The target is the crossover junction endodeoxyribonuclease RusA, an enzyme that resolves Holliday junctions in DNA.

Target sequence: MITLVLPFPPSMNTYWRNLNGRTLLSAKGRRYKSEVIAAVYEQLKKKPKPITDNVAVKVEFYPPNNIRRDMDNYFKALFDSLTTAGVWVDDSQIKRIESDWLNDNKGMVLISICEKAA

The site spans a largely hydrophobic strand surface, a neighboring helix and loops bearing lysines. The binder is a 126-residue nanobody, numbered sequentially along its chain, as is the target.

Starting design: EVQLLESGGGLVQAGDSLRLSCAASGRPASLYSMGWFRQAPGKEREFVAAISGYNGRTYYADSVKGRFTISRDNAKNTVYLQMNSLKPEDTAIYYCAAILSVDPDLLRSVSAMDYWGQGTQVTVSS

The predicted pose of the binder on its target:
């Protein structure tokens, strides 16, 4: 089981941008992804070897303020960034998600990742 | 629940060095940012130093920069404060504290801490 403390992700509406019919990473998206890569390396003390089995994740969101937010807008940036960081091979490995929304204005997310057995 | 136990306080002369330790137990303490705060007689508790569990960065109050060094041994879940060139003004109860956060401003904030130790007395005589 891997547990990581990461910055609160941008919404998918601000993580991506469209240019000439293509979906590209925004400046905020690039910054978030870079922060996640560095945090994963620091917290695991090494470059991770990607999990290849199916995974279950538990995500605790701690938003930075009380602005109204739809929880489902924040998974994609988080999972895409973790894929790039090498925690797993691809988002399709995620077969179970538990999630909570916690109001203490910390501006972070806590994610726990477990390999699923068969 | 994280529990924090400080050690290493004592009475020393001005100019001496002292090393404080804070052992953490409970939930994965390695994810918590940890630091030191101090409270001199008649004063409010103030930030001294912190090390981030998120990115490993260290932060210091201006009054201790260059003299104090914070470090962490993740294998022992222990944070250290090496205090060199101690001054009588450093006399205080030193508290270990922990917070789960990525925000460096929260690491410096007394009111933001999730957990506190009981404190260890450091007395620096002139």
């Amino acid at each position: 089981m891997i547990t990581l403390v990461l910055p609160f992700p941008p919404s998918m509406n601000t993580y991506w941008r469209n240019l000439n019919g293509r979906t590209l990473l925004s400046a905020k998206g690039r910054r978030y992804k870079s922060e996640v890569i560095a945090a994963v390396y620091e917290q695991l003390k090494k470059k991770p070897k990607p999990i290849t089995d199916n995974v279950a994740v538990k995500v605790e969101f701690y938003p930075p303020n009380n602005i109204r937010r739809d929880m489902d807008n924040y998974f994609k940036a988080l999972f895409d960034s973790l894929t790039t960081a090498g925690v797993w091979v691809d988002d399709s490995q995620i077969k179970r998600i538990e999630s909570d929304w916690l109001n203490d204005n910390k501006g972070m997310v806590l994610i726990s990742i477990c390999e699923k057995a068969a | 629940e994280v529990q924090l136990l400080e050690s290493g306080g004592g009475l020393v002369q001005a100019g001496d060095s002292l090393r404080l330790s804070c052992a953490a137990s409970g939930r994965p303490a390695s994810l918590y940012s940890m630091g030191w705060f101090r409270q001199a007689p008649g004063k409010e508790r103030e930030f001294v130093a912190a090390i981030s569990g998120y990115n490993g960065r260290t932060y210091y109050a201006d009054s201790v920069k260059g003299r104090f060094t914070i470090s962490r041994d993740n294998a022992k879940n222990t944070v250290y404060l090496q205090m060199n060139s101690l001054k009588p003004e450093d006399t205080a109860i030193y508290y270990c504290a922990a917070i789960l956060s990525v925000d460096p401003d929260l690491l410096r904030s007394v009111s933001a801490m999730d957990y506190w130790g009981q404190g260890t007395q450091v007395t620096v005589s002139s």

All structures and effects on binding are computed predictions, not measurements. Initially, the binder's Leu100 and Val102 (CDR3) cover the strand surface around target Val5, Pro7 and Met108, while its Asp114 forms a salt bridge with target Lys106. Binder Tyr54 (CDR2) reaches the helix, Leu31 (CDR1) rests on target Thr3, and framework Asn74 meets target Lys45. Each design modifies the working design, the best so far.

The Asp103Ser variant is predicted to be about as good a binder as the starting design. Neither side chain makes steady target contact from this CDR3 position, so the charge appears dispensable. The change is not kept.

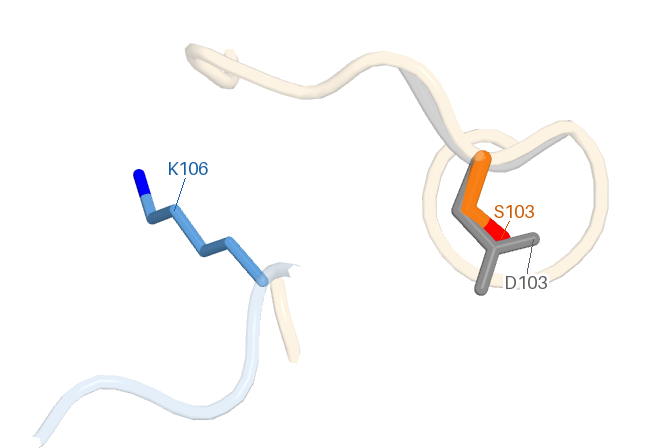
Asp103Ser near target Lys106, with the old side chain gray, the new one orange and target residues blue, as in all close-ups. In every panel, a dashed line is a polar contact in that particular model; a bond that most other predictions lack is treated as absent in the text.

Computationally, the binder carrying Gly53His and Leu100Ile binds favorably compared with the working design. In CDR2, Gly53 only grazes target Gln43, whereas histidine lies against both Gln43 and Val5. Ile100 retains contact with target Val5 and Met108 and the backbone hydrogen bond to Lys106, but loses Leu110. This comparison cannot apportion the gain, and both changes are carried forward.

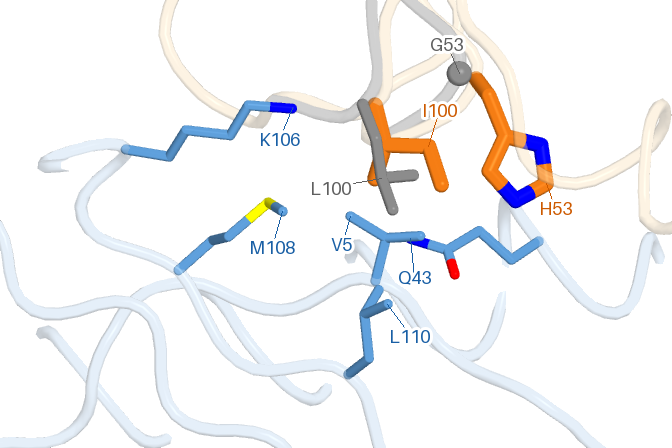
Gly53His and Leu100Ile with target Val5, Gln43, Lys106, Met108 and Leu110.

Against the target, the Val102Thr form is predicted to perform on a par with the working design. Valine contacts target Val5, Leu6, Pro7 and Met108; threonine keeps only Val5 and Leu6. Its similar size and branching may compensate for its polar hydroxyl. Valine stays.

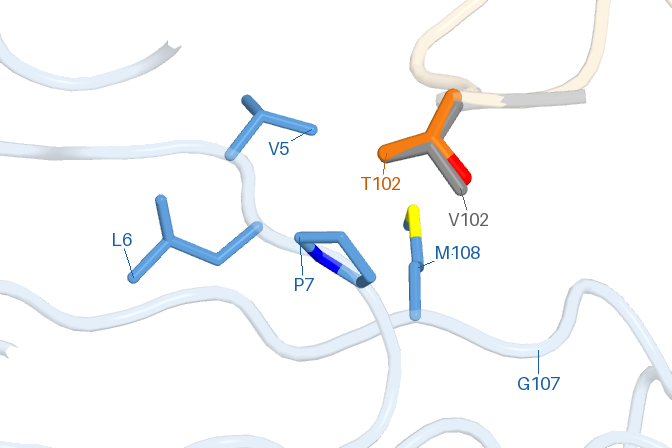
Val102Thr with target Val5, Leu6, Pro7, Gly107 and Met108.

Predicted binding by the Val102Lys and Asp114Ile variant trails far behind that of the working design. No reliable complex emerges. Lysine brings a charge to a hydrophobic patch, and isoleucine cannot form the salt bridge with target Lys106; either could be responsible.

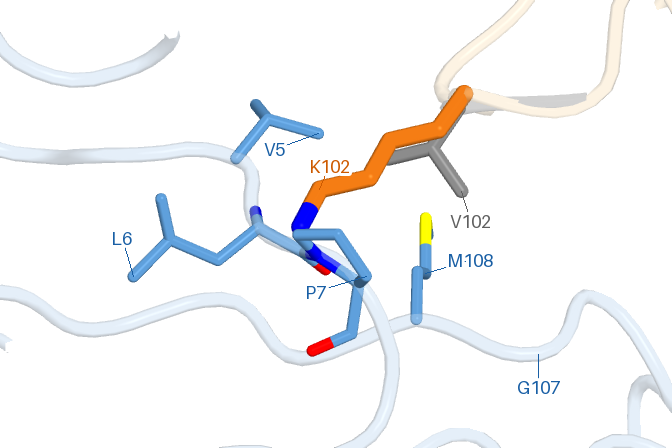
Val102Lys, laid onto the earlier design's pose, with target Val5, Leu6, Pro7, Gly107 and Met108.

Carrying Asp114Ser, the binder is expected to bind far worse than the working design. Its placement on the target becomes uncertain. Serine is polar but uncharged, so this single change suggests that the interface depends on charge pairing with target Lys106.

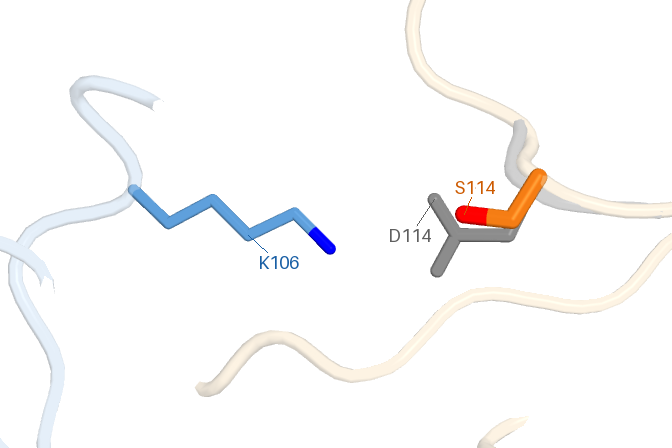
Asp114Ser, laid onto the earlier design's pose, with target Lys106.

When introduced into this binder, Asn55Lys severely impairs predicted binding. Asn55, in CDR2, only brushes target Glu42. Although lysine could in principle pair with that glutamate, the variant has no dependable binding mode. The contacts do not explain so large a loss.

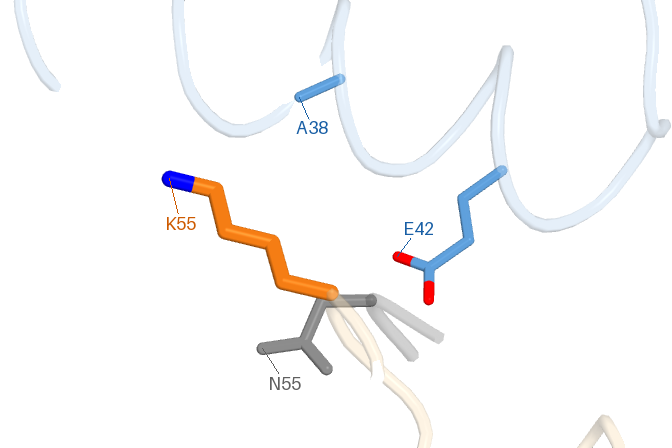
Asn55Lys with target Ala38 and Glu42.

The Asp114Glu variant is a better predicted binder than the working design. Both acids form the salt bridge with target Lys106, and the extra methylene of glutamate may let the charges meet with less strain. Glu114 joins the working design.

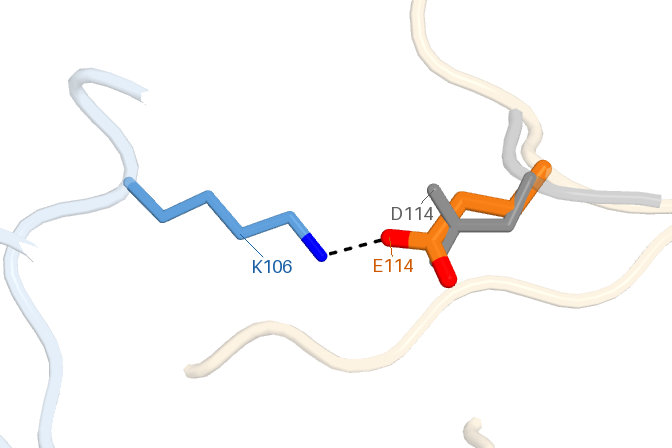
Asp114Glu with target Lys106.

In the calculations, the binder carrying Ala29Ser binds comparably to the working design. This CDR1 position has no lasting target contact with either residue, leaving the added hydroxyl no evident partner. Alanine is retained.

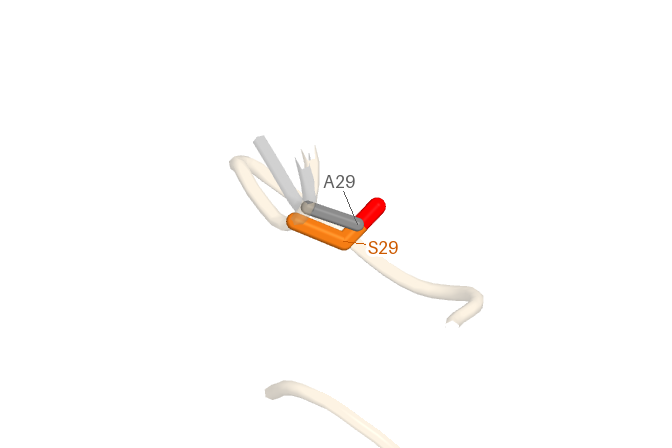
Ala29Ser, with no target residue close enough to be drawn.

The form with Asn55Leu and Leu106Tyr is predicted to perform far worse than the working design. Beforehand, binder Asn55 lightly touches target Glu42 and binder Leu106 (CDR3) has no steady contact; afterward, the complex cannot be modelled with confidence. A second loss involving Asn55 hints that it supports the CDR2 conformation, but the bulky tyrosine may also contribute.

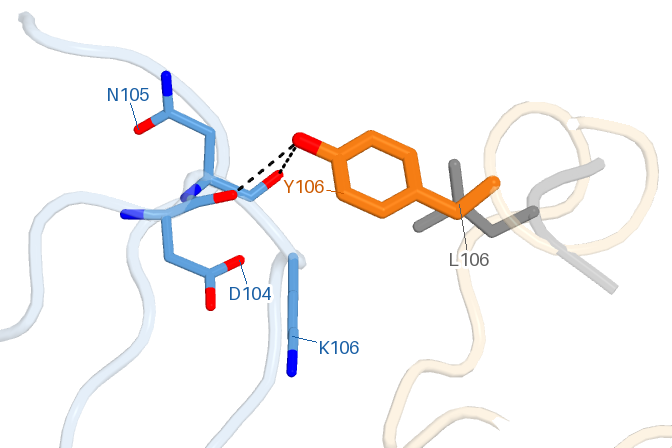
Leu106Tyr in the binder, with target Asp104, Asn105 and Lys106.

Computed binding by the Glu114Lys variant falls far short of that of the working design. No credible pose remains. The change replaces the salt-bridge partner of target Lys106 with a like charge, consistent with a need for an acid here.

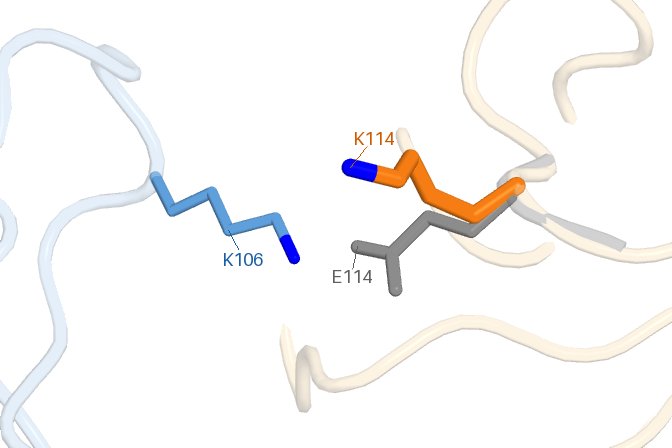
Glu114Lys, laid onto the earlier design's pose, with target Lys106.

With Ile100Ala and Val102Tyr, the binder is predicted to bind much worse than the working design. The original residues jointly cover target Val5 and Met108, whereas the variant finds no settled position. Alanine may leave a gap and tyrosine may crowd the strand surface, but their effects cannot be separated.

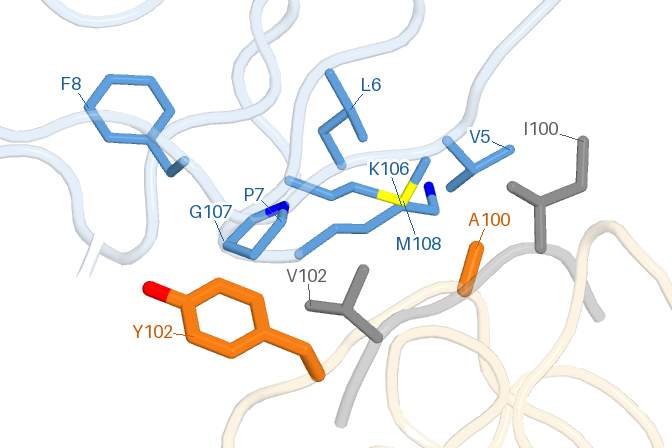
Ile100Ala and Val102Tyr with target Val5, Leu6, Pro7, Phe8, Lys106, Gly107 and Met108.

Introduced together, Ser101Leu and Glu114Trp greatly impair modelled binding. The pose is unreliable. Ser101, in CDR3, only skims target Val5 and Met108, and leucine might not fit there. However, tryptophan removes the acid that pairs with target Lys106, which could suffice to explain the loss.

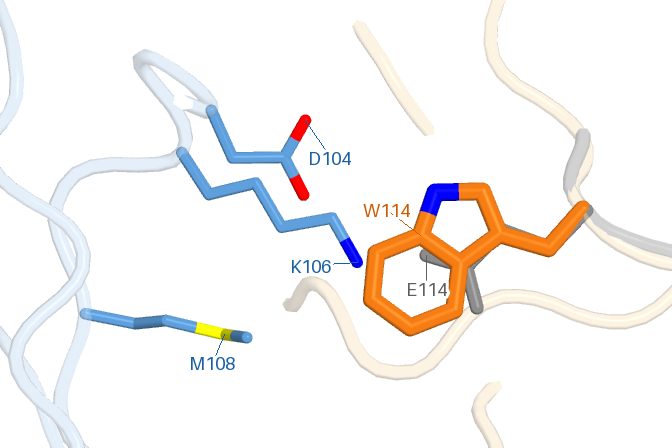
Glu114Trp, laid onto the earlier design's pose, with target Asp104, Lys106 and Met108.

The Ser101Ala variant is predicted to be a better binder than the working design. Like serine, alanine makes only marginal contact with target Val5 and Met108, so the contacts do not account for the gain. Removing a hydroxyl beside these nonpolar residues may lower the cost of excluding water. Ala101 is carried forward.

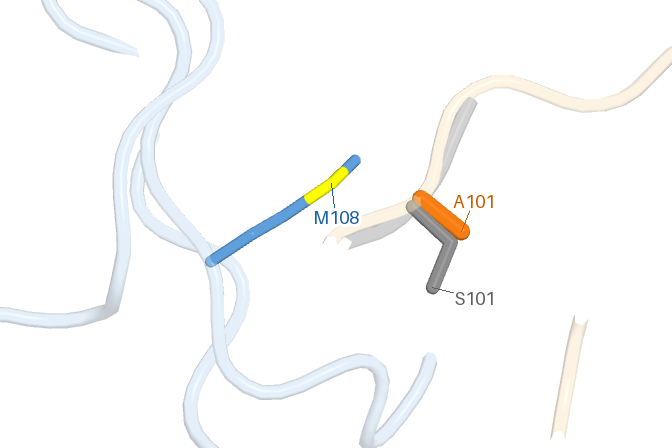
Ser101Ala with target Met108.

Computationally, the binder carrying Ile100Leu binds comparably to the working design. The restored leucine contacts target Val5 and Met108 and keeps the backbone hydrogen bond to Lys106, just as isoleucine does. This equivalence suggests that Gly53His supplied the earlier joint gain, although the background has since changed. Isoleucine stays.

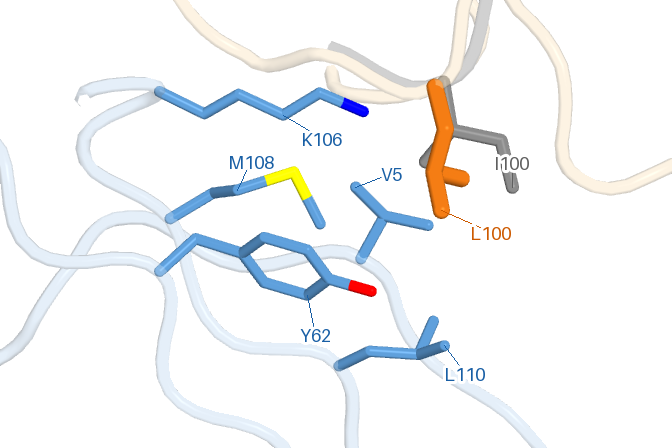
Ile100Leu with target Val5, Tyr62, Lys106, Met108 and Leu110.

Against the target, the Tyr54Val form is expected to perform far worse than the working design. Tyrosine lies against target Pro7 and Ala39 and makes a backbone hydrogen bond with Gln43. With valine, no trustworthy complex is obtained, probably because the shorter side chain cannot span strand and helix.

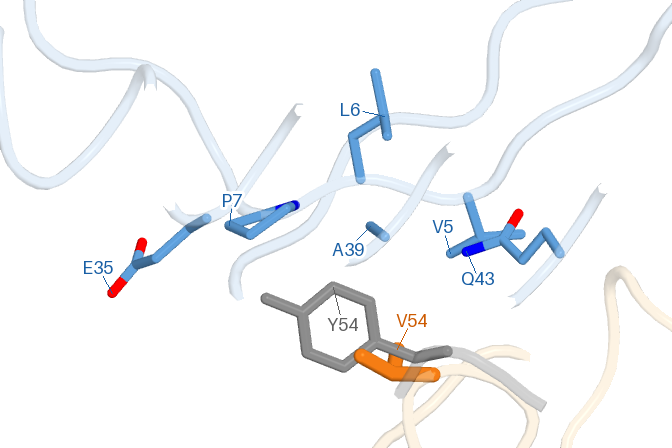
Tyr54Val with target Val5, Leu6, Pro7, Glu35, Ala39 and Gln43.

Predicted binding by the Leu31Tyr and Glu114Ser variant lags well behind that of the working design. Leu31 had rested on target Thr3 and Glu114 had paired with target Lys106, but the variant lacks a defined pose. Serine at position 114 already causes a large loss by itself, so little can be inferred about Tyr31.

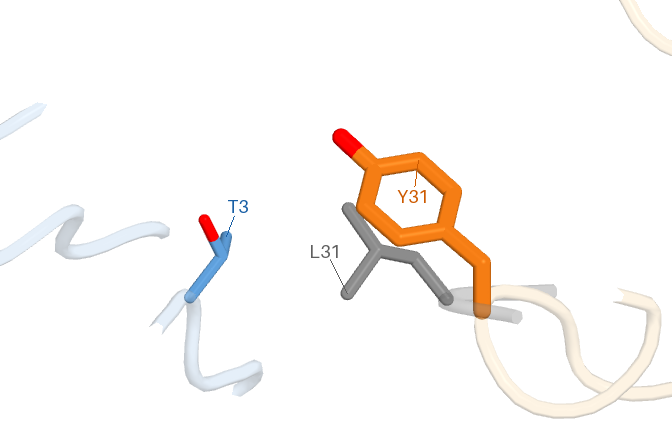
Leu31Tyr, laid onto the earlier design's pose, with target Thr3.

Carrying Leu31Lys and Tyr54Arg, the binder is predicted to bind far worse than the working design. It cannot be placed reliably. Positive charges replace the residues covering target Thr3, Pro7 and Ala39. Given the valine result, losing the Tyr54 ring is a plausible cause, though Lys31 may share responsibility.

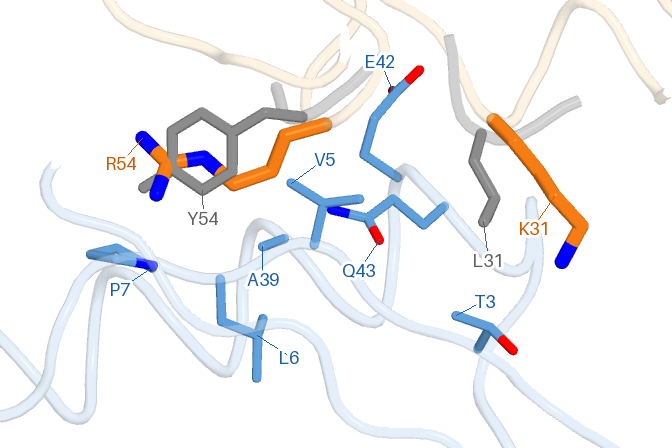
Leu31Lys and Tyr54Arg, laid onto the earlier design's pose, with target Thr3, Val5, Leu6, Pro7, Ala39, Glu42 and Gln43.

Introduced together, Leu31His and Ile100Met impair predicted binding. Histidine preserves the contact with target Thr3. Methionine keeps the contacts with target Val5 and Met108 and the backbone hydrogen bond to Lys106, and additionally reaches Tyr62 and Leu110. The broader contact does not explain the decline, which might reflect the polarity of histidine or the flexibility of methionine.

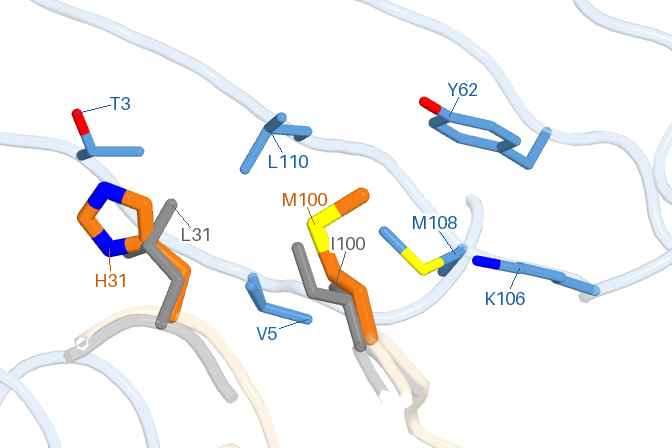
Leu31His and Ile100Met with target Thr3, Val5, Tyr62, Lys106, Met108 and Leu110.

The best design overall carries Gly53His, Leu100Ile, Ser101Ala and Asp114Glu. It is predicted to bind far better than the starting design, with a confidently modelled interface.

Final design: EVQLLESGGGLVQAGDSLRLSCAASGRPASLYSMGWFRQAPGKEREFVAAISHYNGRTYYADSVKGRFTISRDNAKNTVYLQMNSLKPEDTAIYYCAAIIAVDPDLLRSVSAMEYWGQGTQVTVSS

In this complex, binder Leu106 also rests against target Lys106, while framework Arg72 lies near target Lys45, a potentially unfavorable pairing of like charges.

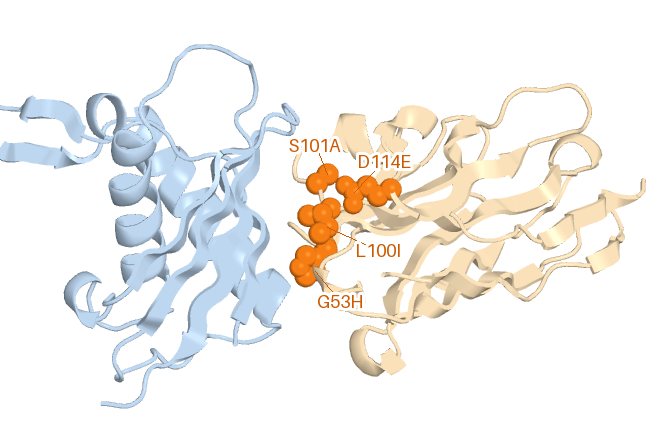
The final complex, with the target pale blue, the binder pale orange and side chains that differ from the start shown as orange spheres.

For this target, the predictions favor an acid at binder position 114 opposite target Lys106, with glutamate preferred to aspartate. Over the strand surface around target Val5 and Met108, they favor isoleucine or leucine at binder position 100, alanine at 101 and a compact branched residue, valine or threonine, at 102. In CDR2, they favor tyrosine at 54, spanning target Pro7 and Ala39, and probably histidine at 53, against target Val5 and Gln43. Leu31 is the best-supported choice opposite target Thr3, although it is never varied alone, and the conservative changes at binder positions 29 and 103 matter little.

The clearest things to avoid are removing or reversing the charge at 114, shrinking Tyr54 to valine and placing lysine at 55. Bulky or charged residues at 102, and alanine or methionine at 100, are also suspect, but that evidence comes only from paired changes.